# Editing a minibinder against a copper-transporting P-type ATPase

The target is a copper-transporting P-type ATPase, possibly just one domain of it. The site runs from its N-terminal loop onto neighbouring strands, and the 88-residue minibinder meets it with helices 1 and 3. Every structure and outcome here is computed, and no binding has been measured.

Target: MYTILMKHIDPVCGMVVKEETAKGTYEYKGTTYYFCSESCLNAFKADPEKYLKEGPMGHMPQEEK

Starting binder: SIDYLRVAERANELLMENEDFMNRLLEIESEEMARMRARMLQRRLVERIMREFGVESEEDRRRLHRFAMMFFGEEMRDFMEFWRRKNQ

Predicted complex (target, then binder):
């Protein structure tokens, strides 16, 4: 049987993140956020409201490959 | 501007609404046919997102389309890996 599990969005880069492969998590105002990299985690921790106001910004070059 | 967190939330809902359909695809014995049906679902869900989150600028439309393709594409890739394990 195939089960649809919720996928999360890295609020910094906009990449889809699965809980089992997330490189980090961070709880902010009662919500747990999942991150594709420590770089994104650190950027969010430094200024969460910046990323939550407009949603994900820009993509890293990796998506182009 | 695009609210990607709202888009992702909606996309998760759409996927969950199609869980039964995807489980029926596990009964397809041809990998080519299973993959074709999964890609058809992906296109349908992407079109649904593009319609529900009507954006006006061409750049925002391309960004939203790329995001939706990626989001649903990740799920279809996971499905095909599961299909292969079940059928191989």
């Amino acid at each position: 049987m195939y089960t649809i599990l919720m996928k999360h969005i890295d609020p910094v880069c906009g990449m889809v993140v699965k809980e089992e492969t997330a490189k980090g998590t961070y709880e902010y105002k009662g919500t747990t956020y999942y991150f594709c990299s420590e770089s994104c985690l650190n950027a969010f921790k430094a200024d969460p409201e910046k990323y939550l106001k407009e949603g994900p910004m820009g993509h890293m070059p990796q998506e182009e490959k | 501007s695009i609210d990607y967190l709202r888009v992702a939330e909606r996309a998760n809902e759409l996927l969950m609404e199609n869980e039964d359909f995807m489980n029926r695809l596990l009964e397809i014995e041809s990998e080519e046919m299973a993959r074709m049906r999964a890609r058809m679902l992906q296109r349908r869900l992407v079109e649904r997102i593009m319609r529900e989150f009507g954006v006006e600028s061409e750049e925002d439309r391309r960004r939203l389309h790329r995001f939706a393709m990626m989001f649903f594409g990740e799920e279809m890739r996971d499905f095909m890996e599961f299909w292969r394990r079940k059928n191989q």

Each mutant carries one binder edit and is compared with the running best, initially the starting design.

## Tyr4Asn

Tyr4Asn leaves the binder's predicted hold on the target about as it was. The helix 1 tyrosine rests on target Pro56. Asparagine keeps that contact and also packs against target Met57, hydrogen bonding to its backbone, which may offset the loss of the ring.

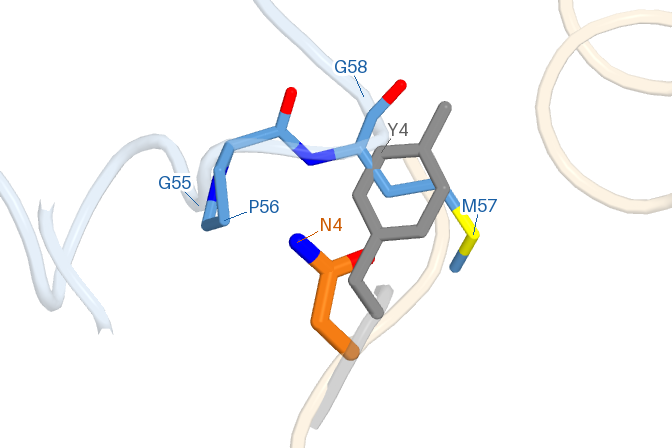
Tyr4Asn beside target Pro56 and Met57, with the old side chain gray, the new one orange and target residues blue. Dashes in these pictures mark polar contacts in a single prediction; some don't hold up in repeat predictions, and the text doesn't count them.

## Asn23Asp

For Asn23Asp, the predicted call is little change in binding. This helix 1 residue's packing shifts from target Tyr2 to Met1, but its hydrogen bond to the Tyr2 backbone survives. The position seems to tolerate a negative charge.

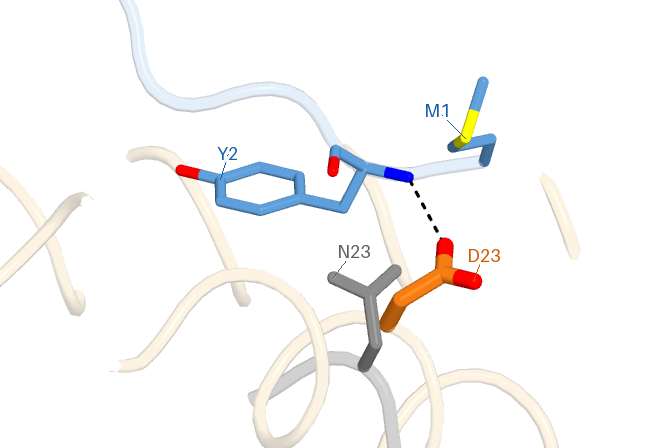
Asn23Asp with target Met1 and Tyr2.

## Asn12Arg

The thing to know about Asn12Arg is that it weakens the predicted interaction. From helix 1, asparagine lies against target Met6 and hydrogen bonds to the Lys7 backbone. The mutant has no reliable placement, so its contacts cannot be read, but a long, charged arginine probably fits poorly where a short amide meets the main chain.

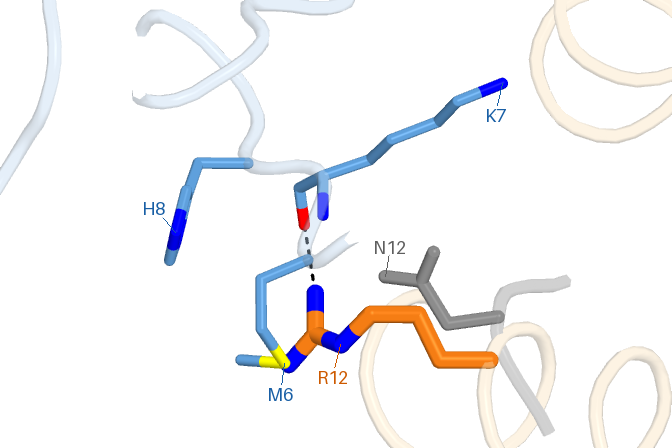
Asn12Arg with target Met6, Lys7 and His8.

## Asn23Ser

The verdict on Asn23Ser is essentially unchanged predicted binding. Serine stops packing on target Tyr2 yet still bonds to its backbone, and binder Leu26 now touches that tyrosine. As with aspartate, a small polar group appears sufficient.

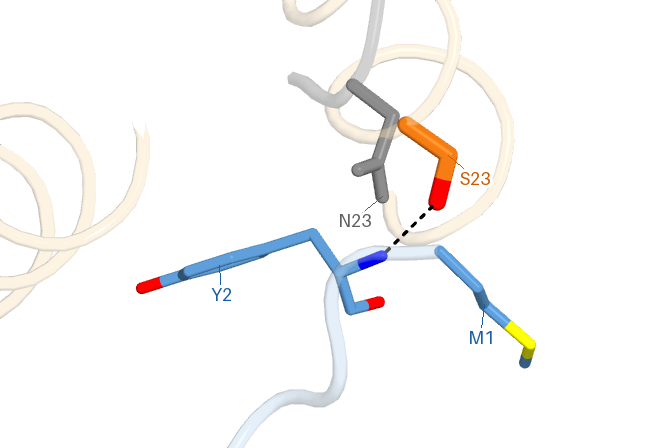
Asn23Ser with target Met1 and Tyr2.

## Glu74Ala

All told, the Glu74Ala mutant is predicted to bind more strongly, and it becomes the running best. Both side chains pack on target Val16 from helix 3, so the contacts do not explain the gain. Alanine favors helices and may spare the cost of holding a carboxylate beside a nonpolar residue.

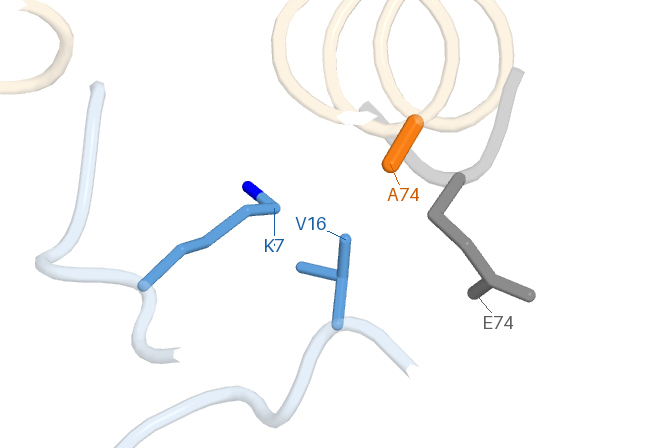
Glu74Ala with target Lys7 and Val16.

## Leu5Ala

Leu5Ala leaves the modelled grip much the same, and is not kept. In the running best, this helix 1 leucine only grazes target Thr31 and Tyr33, and alanine just brushes Thr31. Binder Tyr4 and Phe67 lose touch with target Met57, at no evident cost.

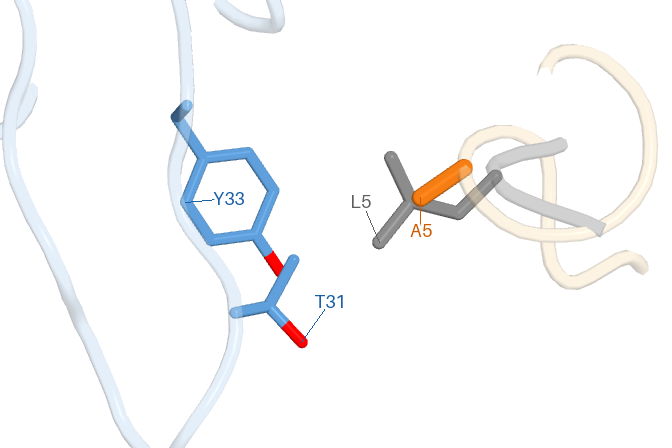
Leu5Ala with target Thr31 and Tyr33.

## Phe67Ile

The predicted call on Phe67Ile is greatly enhanced binding, and it joins Glu74Ala in the running best. Phenylalanine, on helix 3, packs against target Ile9 and Met57, whereas isoleucine scarcely reaches Ile9. Around it, though, binder Ala8 gains contact with target Ile9, Leu15 with target Ile4, and Phe71 with target Val16, while the binder's Tyr4 and Met16 give up some packing. The smaller side chain plausibly lets both helices seat better.

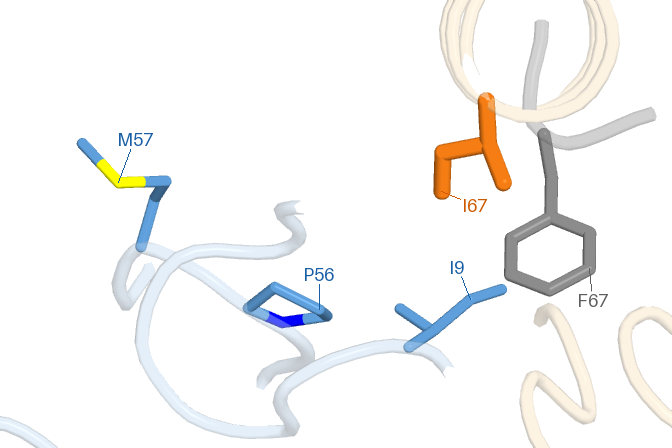
Phe67Ile with target Ile9, Pro56 and Met57.

## Phe79Pro

What matters about Phe79Pro is that it severely weakens the predicted interaction. Phe79 packs on target Tyr2 and makes a backbone hydrogen bond with it. No dependable complex emerges for the mutant. Proline removes the aromatic ring and probably distorts helix 3, and the two effects cannot be separated here.

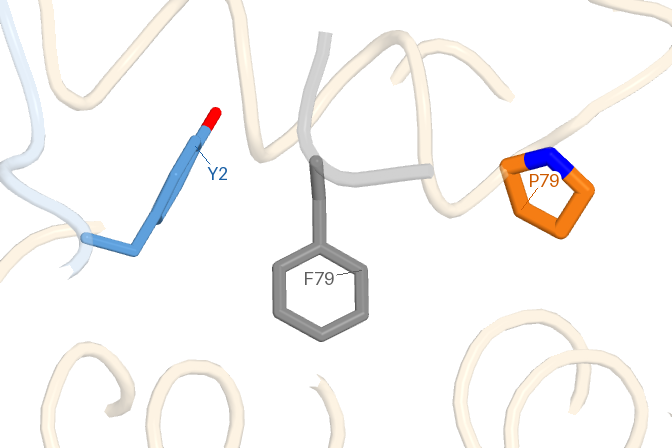
Phe79Pro laid onto the earlier design's pose, with target Tyr2.

## Phe82Met

The verdict on Phe82Met is no real change in predicted binding. The helix 3 phenylalanine covers target Met1 and Tyr2, while methionine reaches only Tyr2. Binder Leu26 and Glu75 pick up packing on that tyrosine, perhaps compensating.

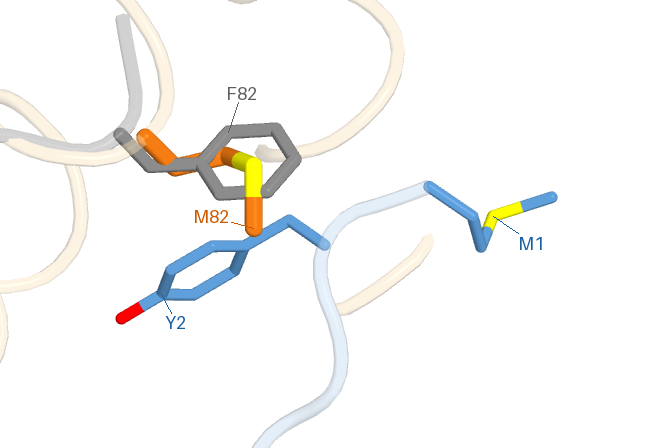
Phe82Met with target Met1 and Tyr2.

## Phe82Tyr

Overall, the Phe82Tyr mutant is expected to bind about as well as the running best. Tyrosine retains the packing on target Met1 and Tyr2 and adds a hydrogen bond to the Met1 backbone. A bond to a presumably mobile chain end may be worth little.

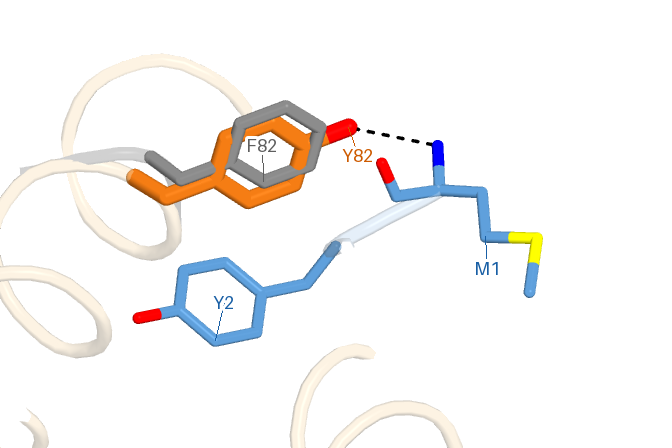
Phe82Tyr with target Met1 and Tyr2.

## Phe82Ala

Phe82Ala leaves the computed hold roughly where it was. Alanine loses target Met1 but still touches Tyr2, and binder Leu26 now meets both. With methionine, tyrosine and alanine all tolerated, side-chain size seems unimportant here.

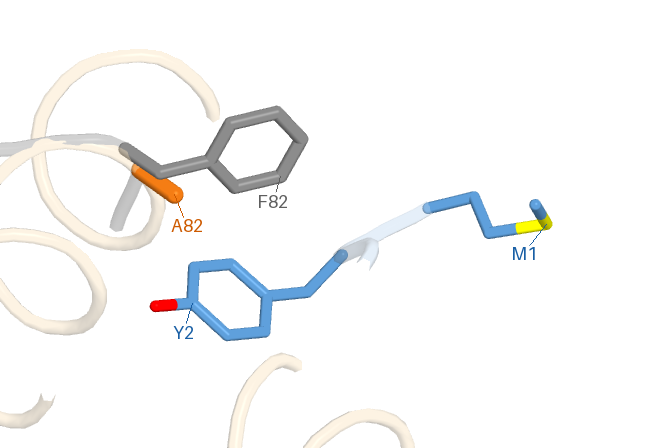
Phe82Ala with target Met1 and Tyr2.

## Glu19Pro

For Glu19Pro, the prediction is reduced binding. The helix 1 glutamate lies along target Ile4 and hydrogen bonds to its backbone. Proline makes no lasting contact, and binder Asn23, a turn away, stops packing on target Tyr2. Both the missing bond and a disturbed helix could contribute.

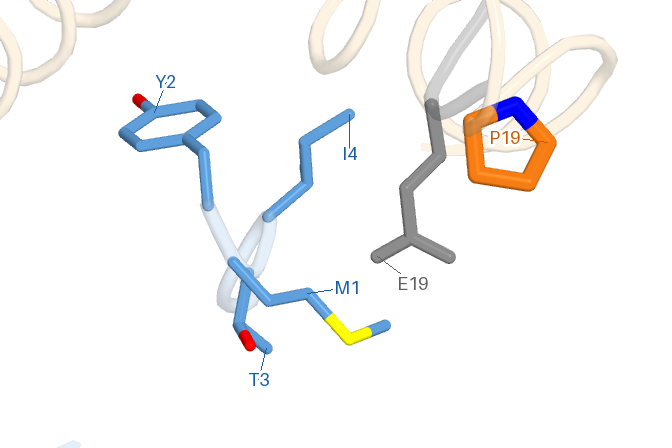
Glu19Pro with target Met1, Tyr2, Thr3 and Ile4.

## Met16Asn

The thing to know about Met16Asn is that it leaves the predicted interaction largely alone. Methionine packs on target Ile4 from helix 1, and the shorter, polar asparagine hardly reaches it. Other binder residues also cover Ile4, which may make this contact dispensable.

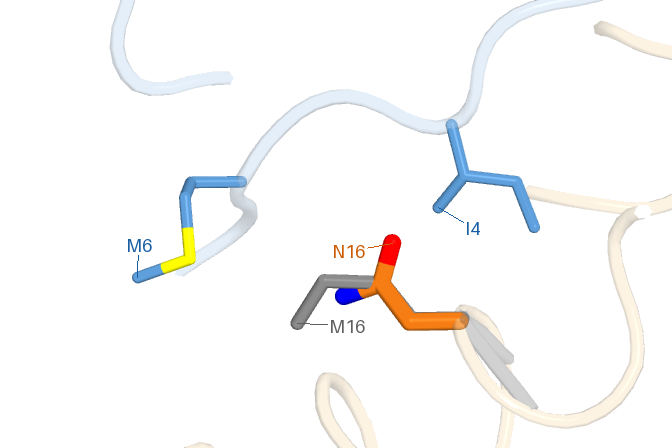
Met16Asn with target Ile4 and Met6.

## Met70Asn

The verdict on Met70Asn is much the same predicted binding. On helix 3, methionine lies against target Met15 and Val16, while asparagine merely skims Val16. That nonpolar packing apparently contributes little.

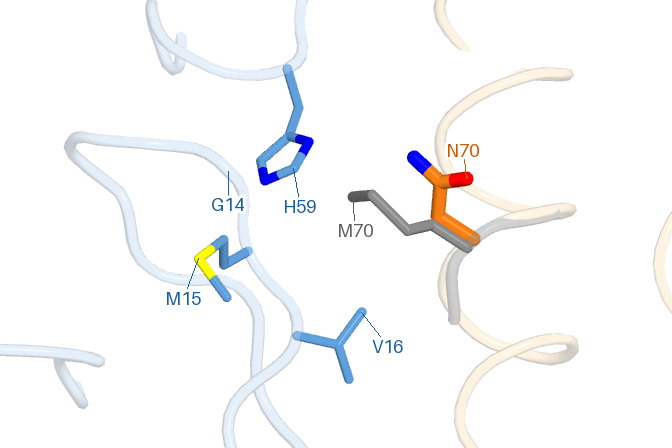
Met70Asn with target Gly14, Met15, Val16 and His59.

## Leu5Ala on the Phe67Ile background

All told, this Leu5Ala mutant is predicted to bind more strongly, and it becomes the running best. On this background leucine packs against target Thr31 and Tyr33, which alanine only brushes. Binder Val7 gains contact with target Ile9, Ala8 with target His8, and Met16 with target Met6. The same edit was neutral before Phe67Ile, when leucine hardly met the target, so trimming it may now relieve crowding and let helix 1 settle.

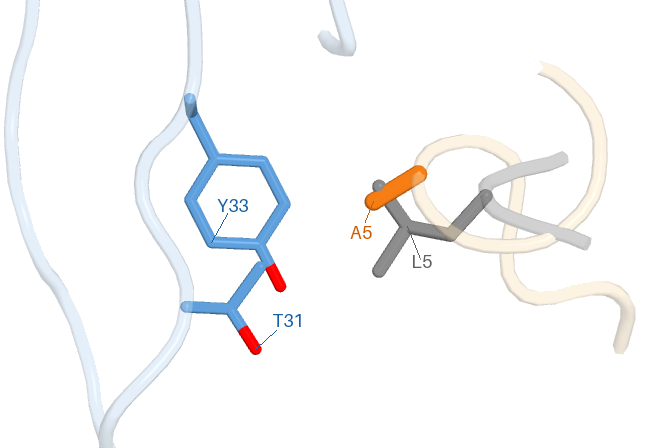
Leu5Ala with target Thr31 and Tyr33.

## Phe79Trp

Phe79Trp leaves the predicted hold about the same. Tryptophan preserves both the packing and the backbone hydrogen bond with target Tyr2, and binder Asp78 also comes against that residue. There seems to be room for a larger ring, but no reward.

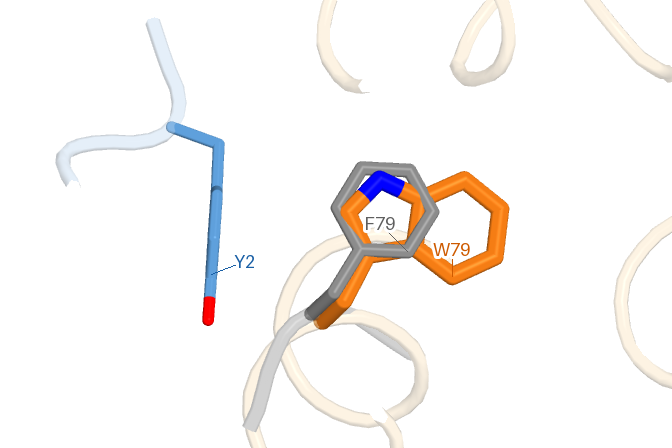
Phe79Trp with target Tyr2.

## Met70Ser

The predicted call on Met70Ser is little effect on binding. In the running best, methionine only grazes target Gly14 and Val16, and serine still grazes Val16. Together with the asparagine result, this suggests a peripheral position.

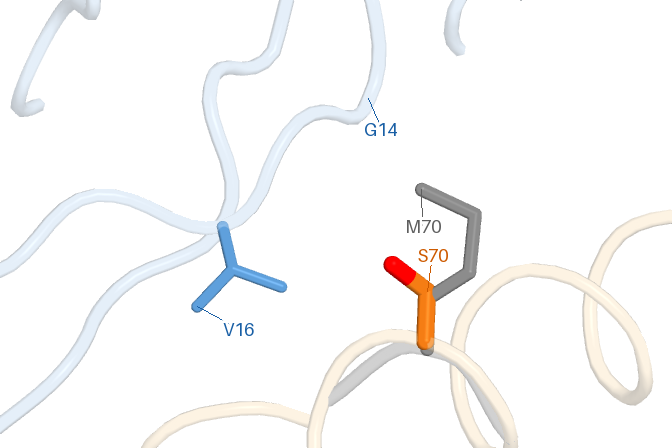
Met70Ser with target Gly14 and Val16.

## Phe71Asp

The point about Phe71Asp is that it weakens the modelled interaction. From helix 3, the ring lies across target Lys7, His8, Ile9 and Val16. Aspartate keeps Val16 and forms a salt bridge with Lys7, but abandons His8 and Ile9. Binder Val7 also loses target Ile9, and binder Arg63 and Ile67 lose target Pro56. An ion pair seems a poor substitute for broad nonpolar coverage.

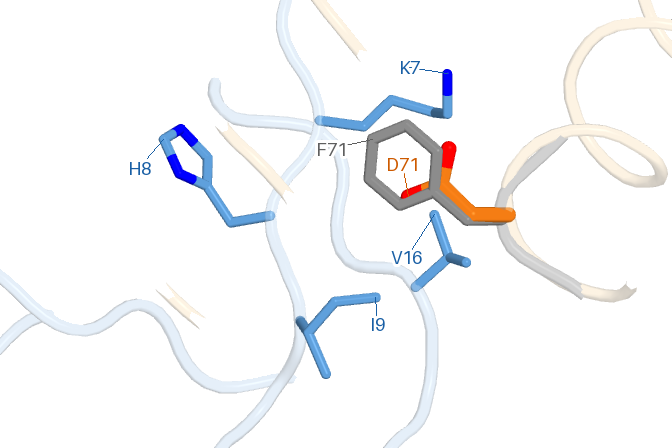
Phe71Asp with target Lys7, His8, Ile9 and Val16.

## The resulting design

The overall best carries Leu5Ala, Phe67Ile and Glu74Ala. It is predicted to bind far better than the start, with a confidently modelled interface.

Final binder: SIDYARVAERANELLMENEDFMNRLLEIESEEMARMRARMLQRRLVERIMREFGVESEEDRRRLHRIAMMFFGAEMRDFMEFWRRKNQ

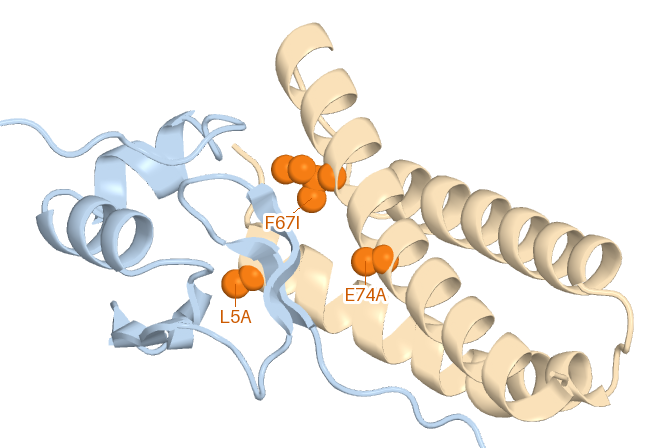
The whole final complex, with the target pale blue, the binder pale orange and the side chains that differ from the start as orange spheres.

## What this target wants

The predictions favor short or medium polar side chains on helix 1 that bond to the target's backbone: binder Asn12 to target Lys7, Glu19 to target Ile4, and Asn, Asp or Ser at 23 to target Tyr2. On helix 3 they favor aromatic coverage, with Phe71 over target Ile9 and Val16, and Phe or Trp at 79 against target Tyr2. Binder Glu75 and Asp78 form salt bridges with target Lys7, and Asp78 also with target Lys18, though neither binder residue was varied.

Nearby, the predictions favor less bulk: isoleucine at binder position 67, alanine at 74 and, once Ile67 is present, alanine at 5. Binder positions 4, 16, 70 and 82 tolerate the replacements tried, and extra hydrogen bonds at 4 and 82 bring no clear gain. The edits predicted to be worth avoiding are proline in the helices at 19 or 79, arginine at 12, and aspartate in place of the ring at 71.